The target was a type II toxin-antitoxin system death-on-curing family toxin from Brevibacterium.

Target sequence: MTIVYLGVEDVIRIHDSEERSGVRDRGILESAVEAPKGGFGGQEYYESLIEKAAALMRGLAQGHPFVDGNKRCAWLSAIVFLQLNDVSIVADQKIAAEFVEITVVKNRGSIAEIAGFLNRHQVLS

Starting nanobody, numbered sequentially along its chain: EVQLVESGGGLVQAGGSLRLSCVASGIEGIGDFMAWYRQPPGNERDWVATILGDVPFYADSVKGRFTVSRDNAKNTLYLQMNSLEPEDTATYYCWDEDLNIWGQGTLVTVSS

Folding the sequences together gives this model.
């Protein structure tokens, strides 16, 4: 099956649904949105859907492309990306917010750490 | 205490239409990120549609046939289901992402 990716406009609409502060750095936003497709020589860096979602979340949360609301936007974008690809994540919002704030941003969380968190909160389909 | 209550399910012939409603009880209303899931008999729960503010997203299997919408004044999430197929038979649940709560479900049965 073909993977459905979010575009820059999709991520902006997700952000704007909860926060209207605008884009701070378009280049960072574009890089974050394209991160899940990253690769070299026809080989993708992130082969699993969960790893791709982690790359998107990390790019948005750590890159800070919006004036405000980057952490929430990172979480929501990762969840919507996974939903579009038939993977559902369900987590308590206090736990999710703390994970993004502390592990992803403050502690510069790795793809493996983020993917692990998402995988542990995956609902069976 | 906030509860979500789905309604509008029932028996319908293939090709028919139904409109599901999900009403939030309590003073808070429905959240910004709302979703519909469905659980076919004997199977696991599948994602159907999400609405985030005014922005909808759909599973491939329902795209073009189902429409998710919201009416914040009535604290209600809707799912308009058209061109129903027997494979759409399931219990349909609404989910509020912010509160992480589910409704009790409403059964939709599509006969051939």
């Amino acid at each position: 099956m073909t993977i459905v990716y979010l575009g820059v406009e999709d991520v902006i609409r997700i952000h704007d649904s909860e926060e209207r502060s605008g884009v701070r750095d378009r280049g960072i936003l574009e890089s974050a949105v394209e991160a899940p497709k990253g690769g070299f020589g026809g080989q993708e860096y992130y082969e699993s859907l969960i790893e791709k979602a982690a790359a998107l979340m990390r790019g948005l949360a750590q890159g800070h492309p919006f004036v405000d609301g980057n952490k929430r936007c990172a979480w929501l974008s990762a969840i919507v990306f996974l939903q579009l690809n038939d993977v559902s994540i369900v987590a308590d919002q206090k736990i999710a917010a703390e994970f993004v704030e502390i592990t992803v941003v403050k502690n510069r969380g790795s793809i493996a750490e983020i993917a692990g968190f998402l995988n542990r909160h995956q609902v069976l389909s | 205490e906030v509860q979500l209550v789905e309604s509008g399910g029932g028996l319908v012939q293939a090709g028919g239409s139904l409109r599901l409603s999900c009403v939030a009880s309590g003073i808070e209303g429905i959240g910004d990120f709302m979703a519909w899931y469905r659980q076919p008999p004997g199977n696991e729960r599948d994602w159907v549609a999400t609405i985030l503010g005014d922005v909808p997203f759909y599973a491939d299997s329902v795209k073009g046939r189902f429409t998710v919408s919201r009416d914040n004044a009535k604290n209600t999430l809707y799912l308009q289901m058209n061109s129903l197929e027997p494979e759409d038979t399931a219990t349909y649940y609404c989910w509020d992402e912010d509160l992480n709560i589910w409704g009790q479900g409403t059964l939709v049965t599509v006969s051939s």

All structures and outcomes described here were predicted by a model, and none was tested by experiment.

## Round 1

L52I+V55L+D98K improved predicted binding over the starting design and became the reference, the design against which further changes were compared. In the binder's CDR2 loop, Ile52 kept leucine's contact with target Ile14 but not those with Ser17 and Leu76, while Leu55 lay against target Arg13 as valine had. In CDR3, Asp98 had formed a salt bridge with target Arg72, which Lys98 only grazed. These contacts, mostly losses, did not explain the gain.

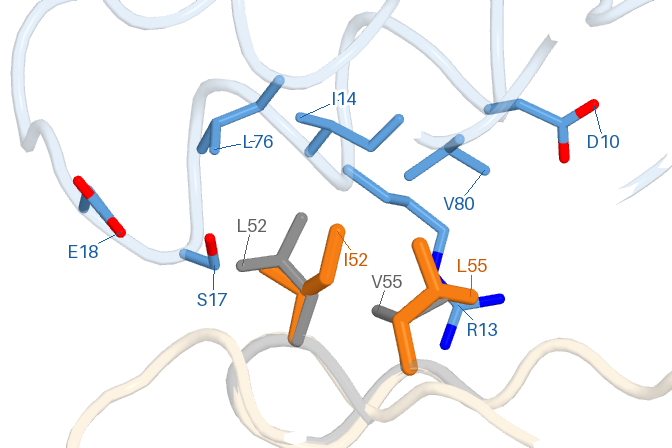
L52I and V55L near target Arg13, Ile14, Ser17 and Leu76, with old side chains gray, new ones orange and target residues blue. Throughout, dashed lines are the polar contacts of just the one model drawn; the text follows the consensus of the predictions, so the two can differ.

## Round 2

T50L+I52V+W95F was predicted to be tolerated, with no real gain, so the reference stayed. Binder Thr50 had hydrogen-bonded to target Gln83, whereas leucine, lacking a hydroxyl, simply rested against it. The smaller Val52 and Phe95 still reached target Ile14 and Val90, respectively, suggesting some latitude in the size of these hydrophobic side chains.

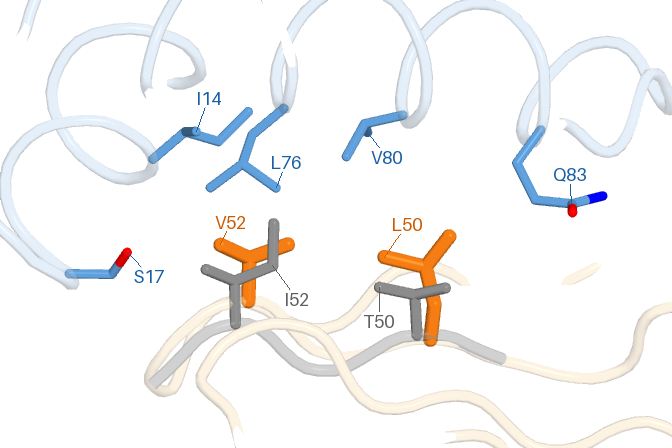
I52V and T50L beside target Ile14, Val80 and Gln83.

## Round 3

The calculation favored D32G+F33L+I52L, which became the new reference. Binder Asp32 had sat close to target Glu18, and glycine removed that pairing of negative charges. Leu33 kept phenylalanine's contact with target Leu76 but not Val80, and the restored Leu52 regained target Ser17 and Leu76. Relief of repulsion may have helped, although the three changes were not separated and binder Lys98 now approached the similarly charged target Arg72.

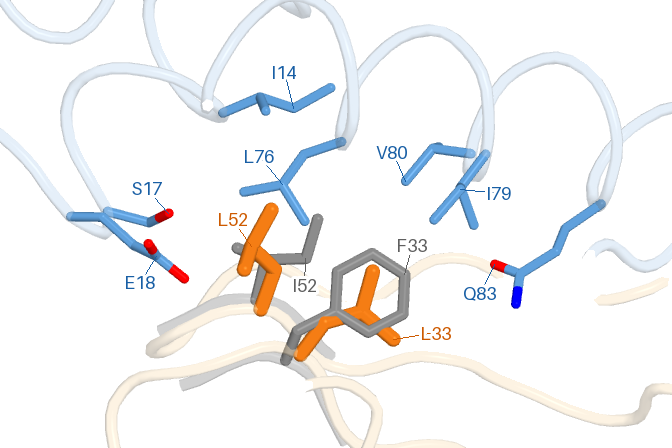
I52L and F33L among target Ile14, Ser17, Glu18, Leu76 and Val80.

## Round 4

G53Y+Y58R+E97Q greatly reduced predicted binding and was dropped. Binder Glu97 had made a salt bridge with target Arg72 and a hydrogen bond to Trp75. Neutral glutamine lost both and bonded to the backbone of target Ile89 instead. Tyr53 gained a hydrogen bond to target Glu18, while Arg58 found no lasting partner. Loss of the charge at position 97 was a plausible cause, though it was not tested alone.

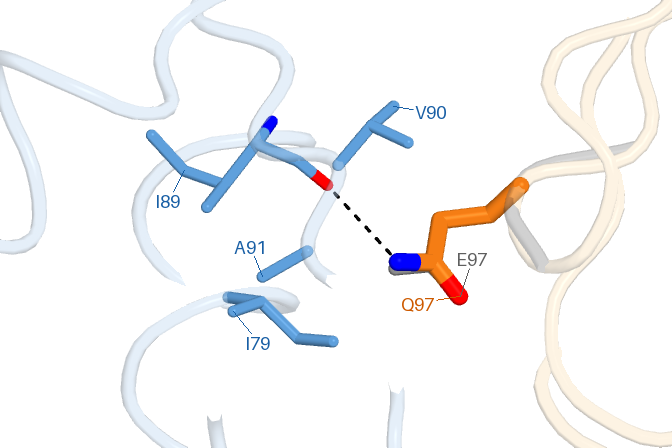
E97Q near target Ile79, Ile89 and Val90, with the old binder laid onto the new pose.

## Round 5

G31L+L33P+L52R was far inferior by the score and was not kept. The nanobody settled into a different pose. Its Leu33 and Leu52 had both touched target Leu76, but Pro33 now met target Tyr45, and Arg52 reached target Ser31, Glu34 and Ala35. Binder Leu31 made only glancing contacts. A backbone-constraining proline and a long, charged arginine probably suited the original, largely hydrophobic patch poorly.

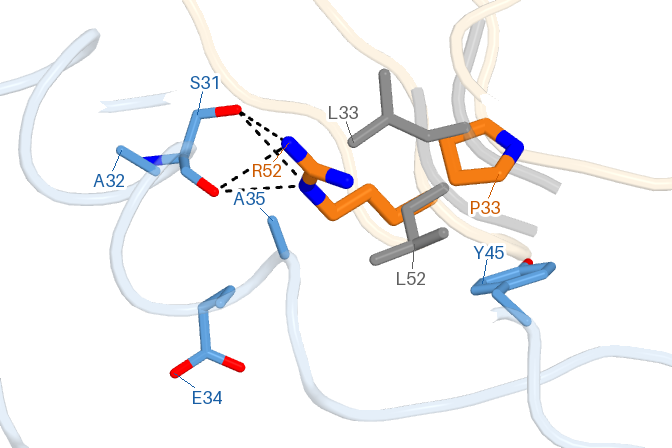
L52R and L33P near target Ser31, Glu34, Ala35 and Tyr45, with the old binder laid onto the new pose.

## Round 6

L52F+L55D+F57Q was predicted to be severely damaging, and the reference stood. Binder Phe57 had covered target Ile14, Val80 and Leu84, whereas polar glutamine reached only Leu84. Phe52 spread over target Arg13, Ile14, Ser17 and Val80, and Asp55 formed a salt bridge with that arginine. The new contacts may have been poor compensation for taking an aromatic ring off a nonpolar surface.

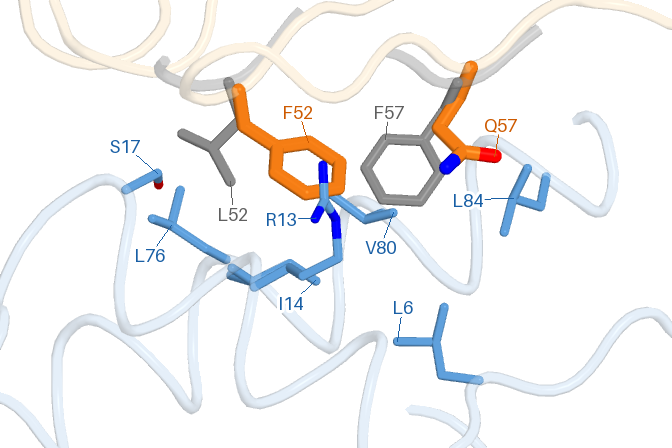
L52F and F57Q against target Arg13, Ile14, Val80 and Leu84.

## Round 7

E28D+L52I+P56T was predicted to be advantageous and was carried forward as the reference. Binder positions 28 and 56 had no stable target contact before or after, and Ile52 held target Ile14 and Ser17 while releasing Leu76. Elsewhere, binder Asp54 gained a salt bridge with target Arg13, and binder Glu97 reached target Leu76, though it also neared the acidic Glu18. The benefit may have been indirect, through small shifts in the loops, and could not be assigned to one change.

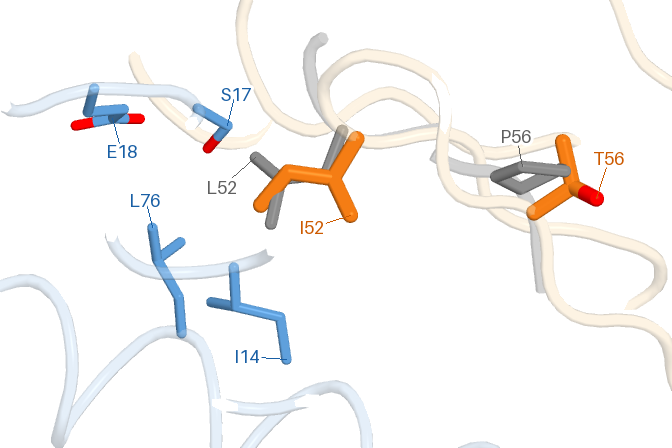
L52I and P56T, shown with target Ile14, Ser17, Glu18 and Leu76.

## Round 8

With G29I+K98L+L99E, predicted binding was essentially unchanged, and the reference was retained. Leu98 removed the binder's positive charge beside target Arg72 and leaned on target Gln93. Binder positions 29 and 99 remained without lasting contacts. Unless the changes offset one another, the like charges had apparently cost little.

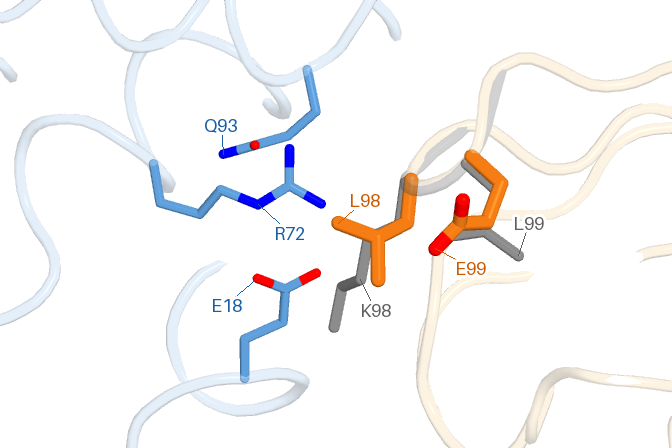
K98L and L99E, shown with target Glu18, Arg72 and Gln93.

## Round 9

The calculation strongly disfavored G53N+D54T+F57R, which was discarded. Binder Thr54 could not keep aspartate's salt bridge with target Arg13. Arg57 made a new one with target Asp10 but gave up phenylalanine's packing against Leu6 and Val80, and Asn53 bonded to the backbone of target Arg13. As in round 6, added polar contacts seemed unable to replace hydrophobic coverage.

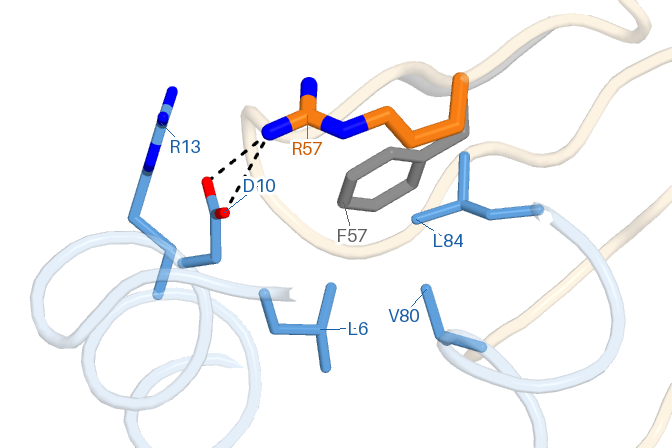
F57R among target Leu6, Asp10, Val80 and Leu84.

## Round 10

Predicted binding was sharply reduced by A35M+I52V+F57W, so the reference remained. Although larger than phenylalanine, binder Trp57 lost target Leu6 while keeping Val80 and Leu84. Val52 lost target Ser17. Met35 pressed against target Gln83, which alanine had only brushed, and the hydrogen bonds from binder Thr50 to Gln83 and from binder Asn100 to target Asp92 disappeared. Since valine had been tolerated in round 2, the added bulk at 35 or 57 was the likelier problem.

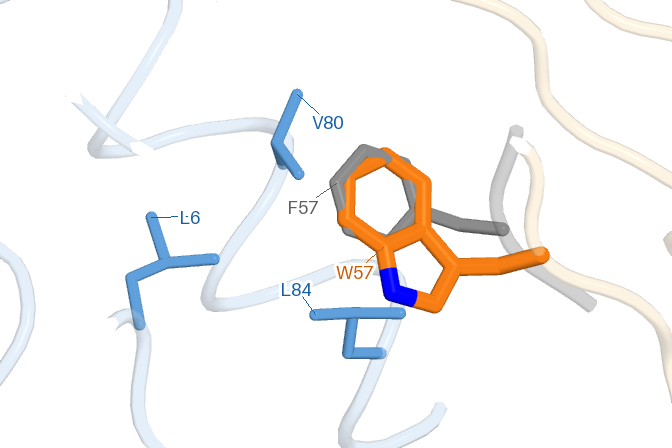
F57W beside target Leu6, Val80 and Leu84.

## Round 11

L33F+A35N+I52K was inferior by the score and was set aside. Binder Lys52 formed a salt bridge with target Glu18 and bonded to the backbone of Ser17, but left Ile14, which isoleucine had touched. Phe33 added contact with target Glu18, and Asn35 hydrogen-bonded to target Gln83. Meanwhile, binder Asp54 lost its salt bridge. Polar groups must shed water to enter an interface, which may explain why the new bonds did not pay off.

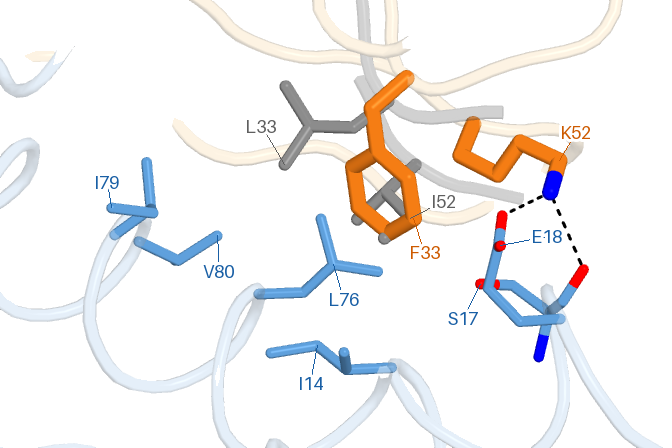
L33F and I52K near target Ile14, Ser17, Glu18 and Leu76.

## Round 12

I52W+E97M+K98T was predicted to be highly damaging and went no further. The variant could not be placed reliably on the target, so its contacts could not be read. Methionine could not have reproduced binder Glu97's salt bridge with target Arg72, and tryptophan may have been too large for Ile52's place beside target Ile14. Losing Lys98 seemed less important, given round 8.

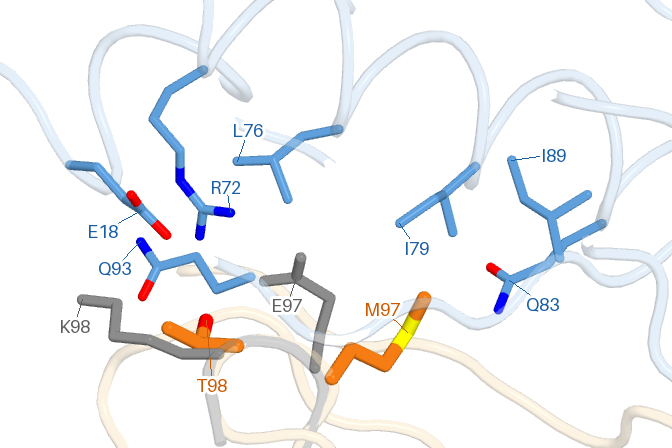
E97M and K98T near target Glu18, Arg72 and Gln93, with the variant laid onto the reference's pose.

## Round 13

G32A+G53D+F57Y came out about level by the score and did not replace the reference. Binder Tyr57 no longer touched target Leu6, but kept a ring on Val80 and Leu84 and added a hydrogen bond to Asp10. Asp53 took over contact with target Ser17 from binder Ile52, while Ala32 stayed at the fringe. Tyrosine's close resemblance to phenylalanine probably preserved much of the fit.

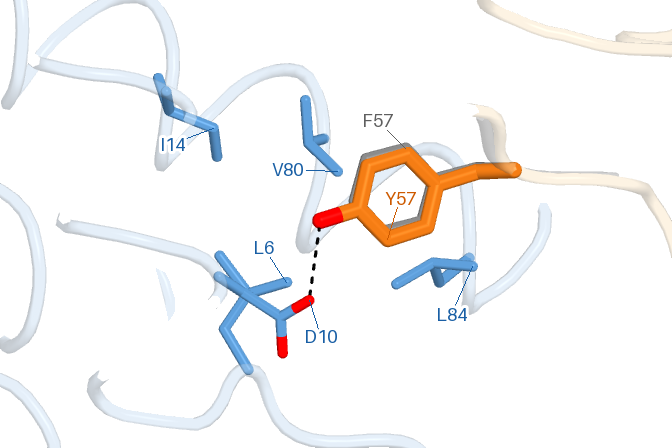
F57Y among target Leu6, Asp10, Val80 and Leu84.

## Round 14

L33N+D54F+E97V was heavily disfavored by the calculation and was rejected. No dependable model of the complex emerged. The changes removed the binder's acidic partners for target Arg13 and Arg72, and put a polar amide where Leu33 had met target Leu76. Any of these losses could have contributed.

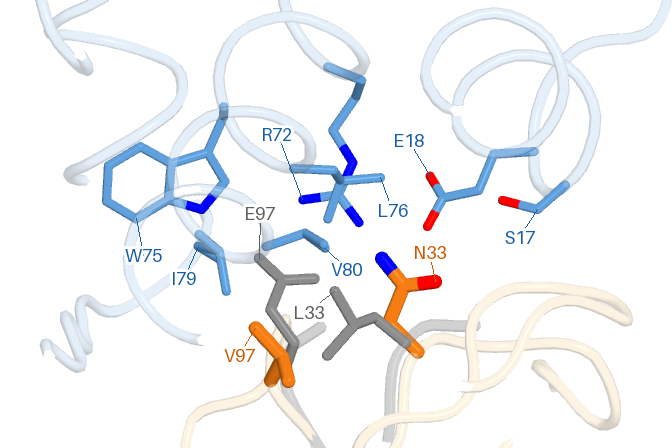
E97V and L33N near target Arg72, Trp75 and Leu76, with the variant laid onto the reference's pose.

## Round 15

G32K+D54E+N100L left predicted binding much reduced, and the reference held. Binder Glu54 kept aspartate's charge yet lost the salt bridge with target Arg13, hinting that side-chain length mattered too. Leu100 still lay against target Ala91 and Asp92 but lacked asparagine's hydrogen bond to the latter. Lys32 reached target Glu18 and the backbone of Ser17, while binder Ile52 lost both its contacts, possibly because CDR2 had shifted.

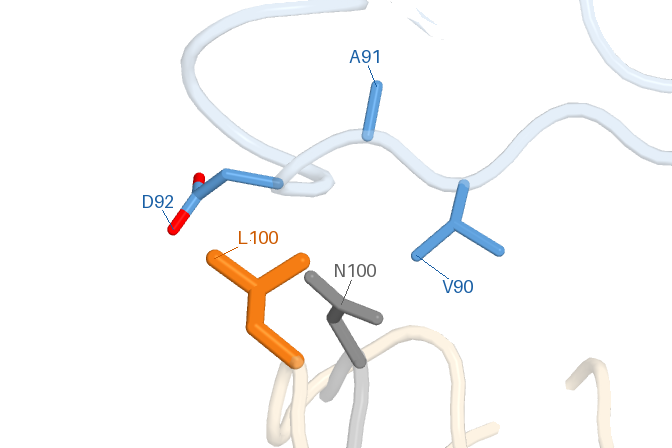
N100L beside target Val90, Ala91 and Asp92.

## Round 16

T50S+D54Y+F57Y was predicted to be damaging and was not adopted. Binder Ser50 preserved threonine's hydrogen bond to target Gln83, and Tyr57 bonded to the same glutamine while staying on Val80 and Leu84. Target Arg13, however, lost both its salt bridge with binder position 54 and its contact with binder Leu55. Because Tyr57 had been tolerated in round 13, suspicion fell more on D54Y, though binder Asn100 also lost its hydrogen bond.

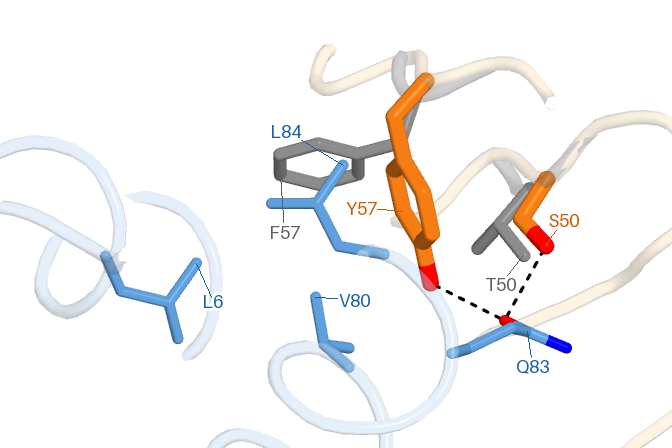
F57Y and T50S near target Val80, Gln83 and Leu84.

## Round 17

The calculation disfavored G32N+L33P+L55F, leaving the reference in place. Binder Pro33 still touched target Leu76 and added Glu18, Phe55 extended from target Arg13 to Asp10, and Asn32 had no persistent partner. The losses lay at unchanged positions, where binder Ile52 left target Ile14 and Ser17, and binder Asp54 lost its salt bridge. The changes may therefore have displaced their neighbors.

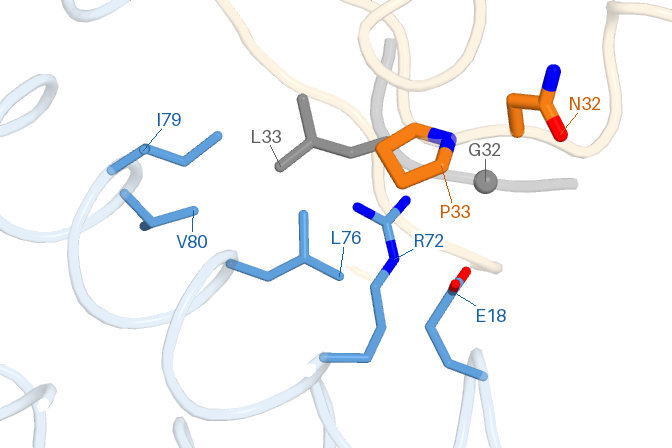
L33P and G32N, shown with target Glu18, Arg72 and Leu76.

## Round 18

L33F+G53Y+N100S reduced predicted binding and was not carried forward. Each new binder residue gained something locally: Phe33 reached target Ile79, Tyr53 lay on target Ser17 and Glu18, and Ser100 bonded to the backbone of target Gln93 as well as to Asp92. However, binder Tyr37 lost its hydrogen bonds to target Gln83 and Ser88, and Ile52 slipped off target Ile14. The added rings may have altered how the whole nanobody sat.

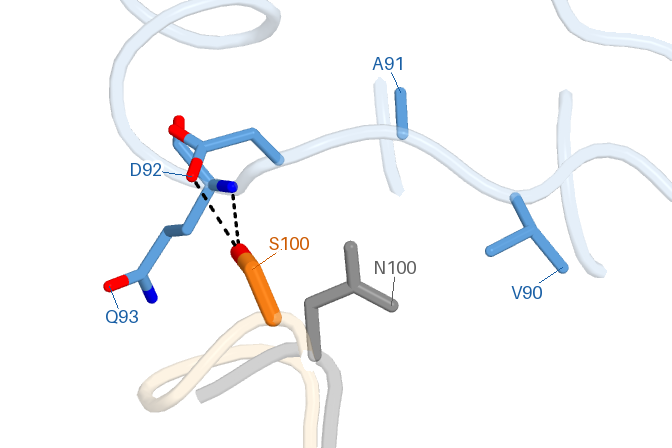
N100S beside target Ala91, Asp92 and Gln93.

## Round 19

G29I+I30D+G32R was predicted to be tolerated, scoring about the same as the reference, which was kept. None of the new CDR1 residues held a steady contact, and even Arg32 did not pair with target Glu18, which glycine had skimmed. Binder Lys98 gained a backbone hydrogen bond with target Gln93 as Asn100 lost its bond to target Asp92. This stretch of CDR1 appeared to contribute little directly.

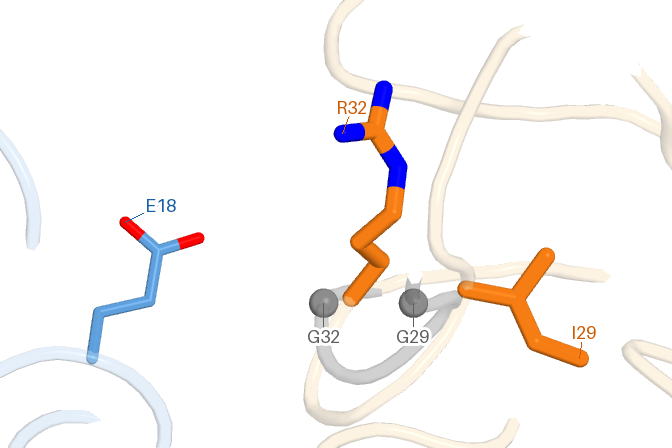
G32R and G29I, shown with target Glu18.

## The resulting design

The best design overall was the reference from round 7, which was far superior to the start by the score. It descended through rounds 1, 3 and 7, for a net change of E28D+D32G+F33L+L52I+V55L+P56T+D98K, and its interface was predicted with confidence.

Final sequence: EVQLVESGGGLVQAGGSLRLSCVASGIDGIGGLMAWYRQPPGNERDWVATIIGDLTFYADSVKGRFTVSRDNAKNTLYLQMNSLEPEDTATYYCWDEKLNIWGQGTLVTVSS

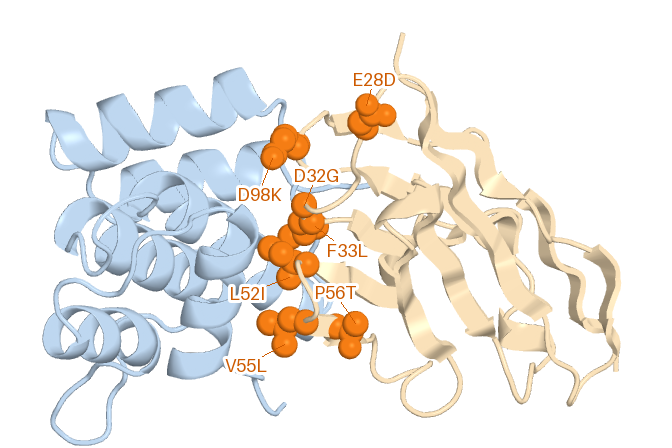
The whole final complex, with the target pale blue, the binder pale orange and side chains that differ from the start as orange spheres.

## What the predictions favored

Because changes always came in groups, preferences at single positions remained inferences. The predictions favored moderately sized hydrophobic side chains over the target's helices: binder Leu33 on target Leu76, isoleucine or leucine at 52 on target Ile14, and Phe57 on target Val80 and Leu84 and the nearby loop residue Leu6. Tyrosine was the only replacement at 57 found in a tolerated variant.

Around that patch, they favored two acidic binder residues, Glu97 facing target Arg72 and Trp75, and Asp54 facing target Arg13, with Leu55 alongside. Every variant that replaced either acid fared worse. The binder's framework residues Tyr37, Trp47 and Thr50 gathered around target Gln83, while its Trp95 and Asn100 met the target loop from Val90 to Asp92. Binder positions 29, 30, 98 and 99 appeared more permissive.

The predictions argued against charged or aromatic residues at binder position 52, against glutamine, arginine or tryptophan at 57, and against proline, asparagine or a return to phenylalanine at 33. A new salt bridge or hydrogen bond was generally not enough to improve predicted binding when the hydrophobic contacts were disturbed along with it.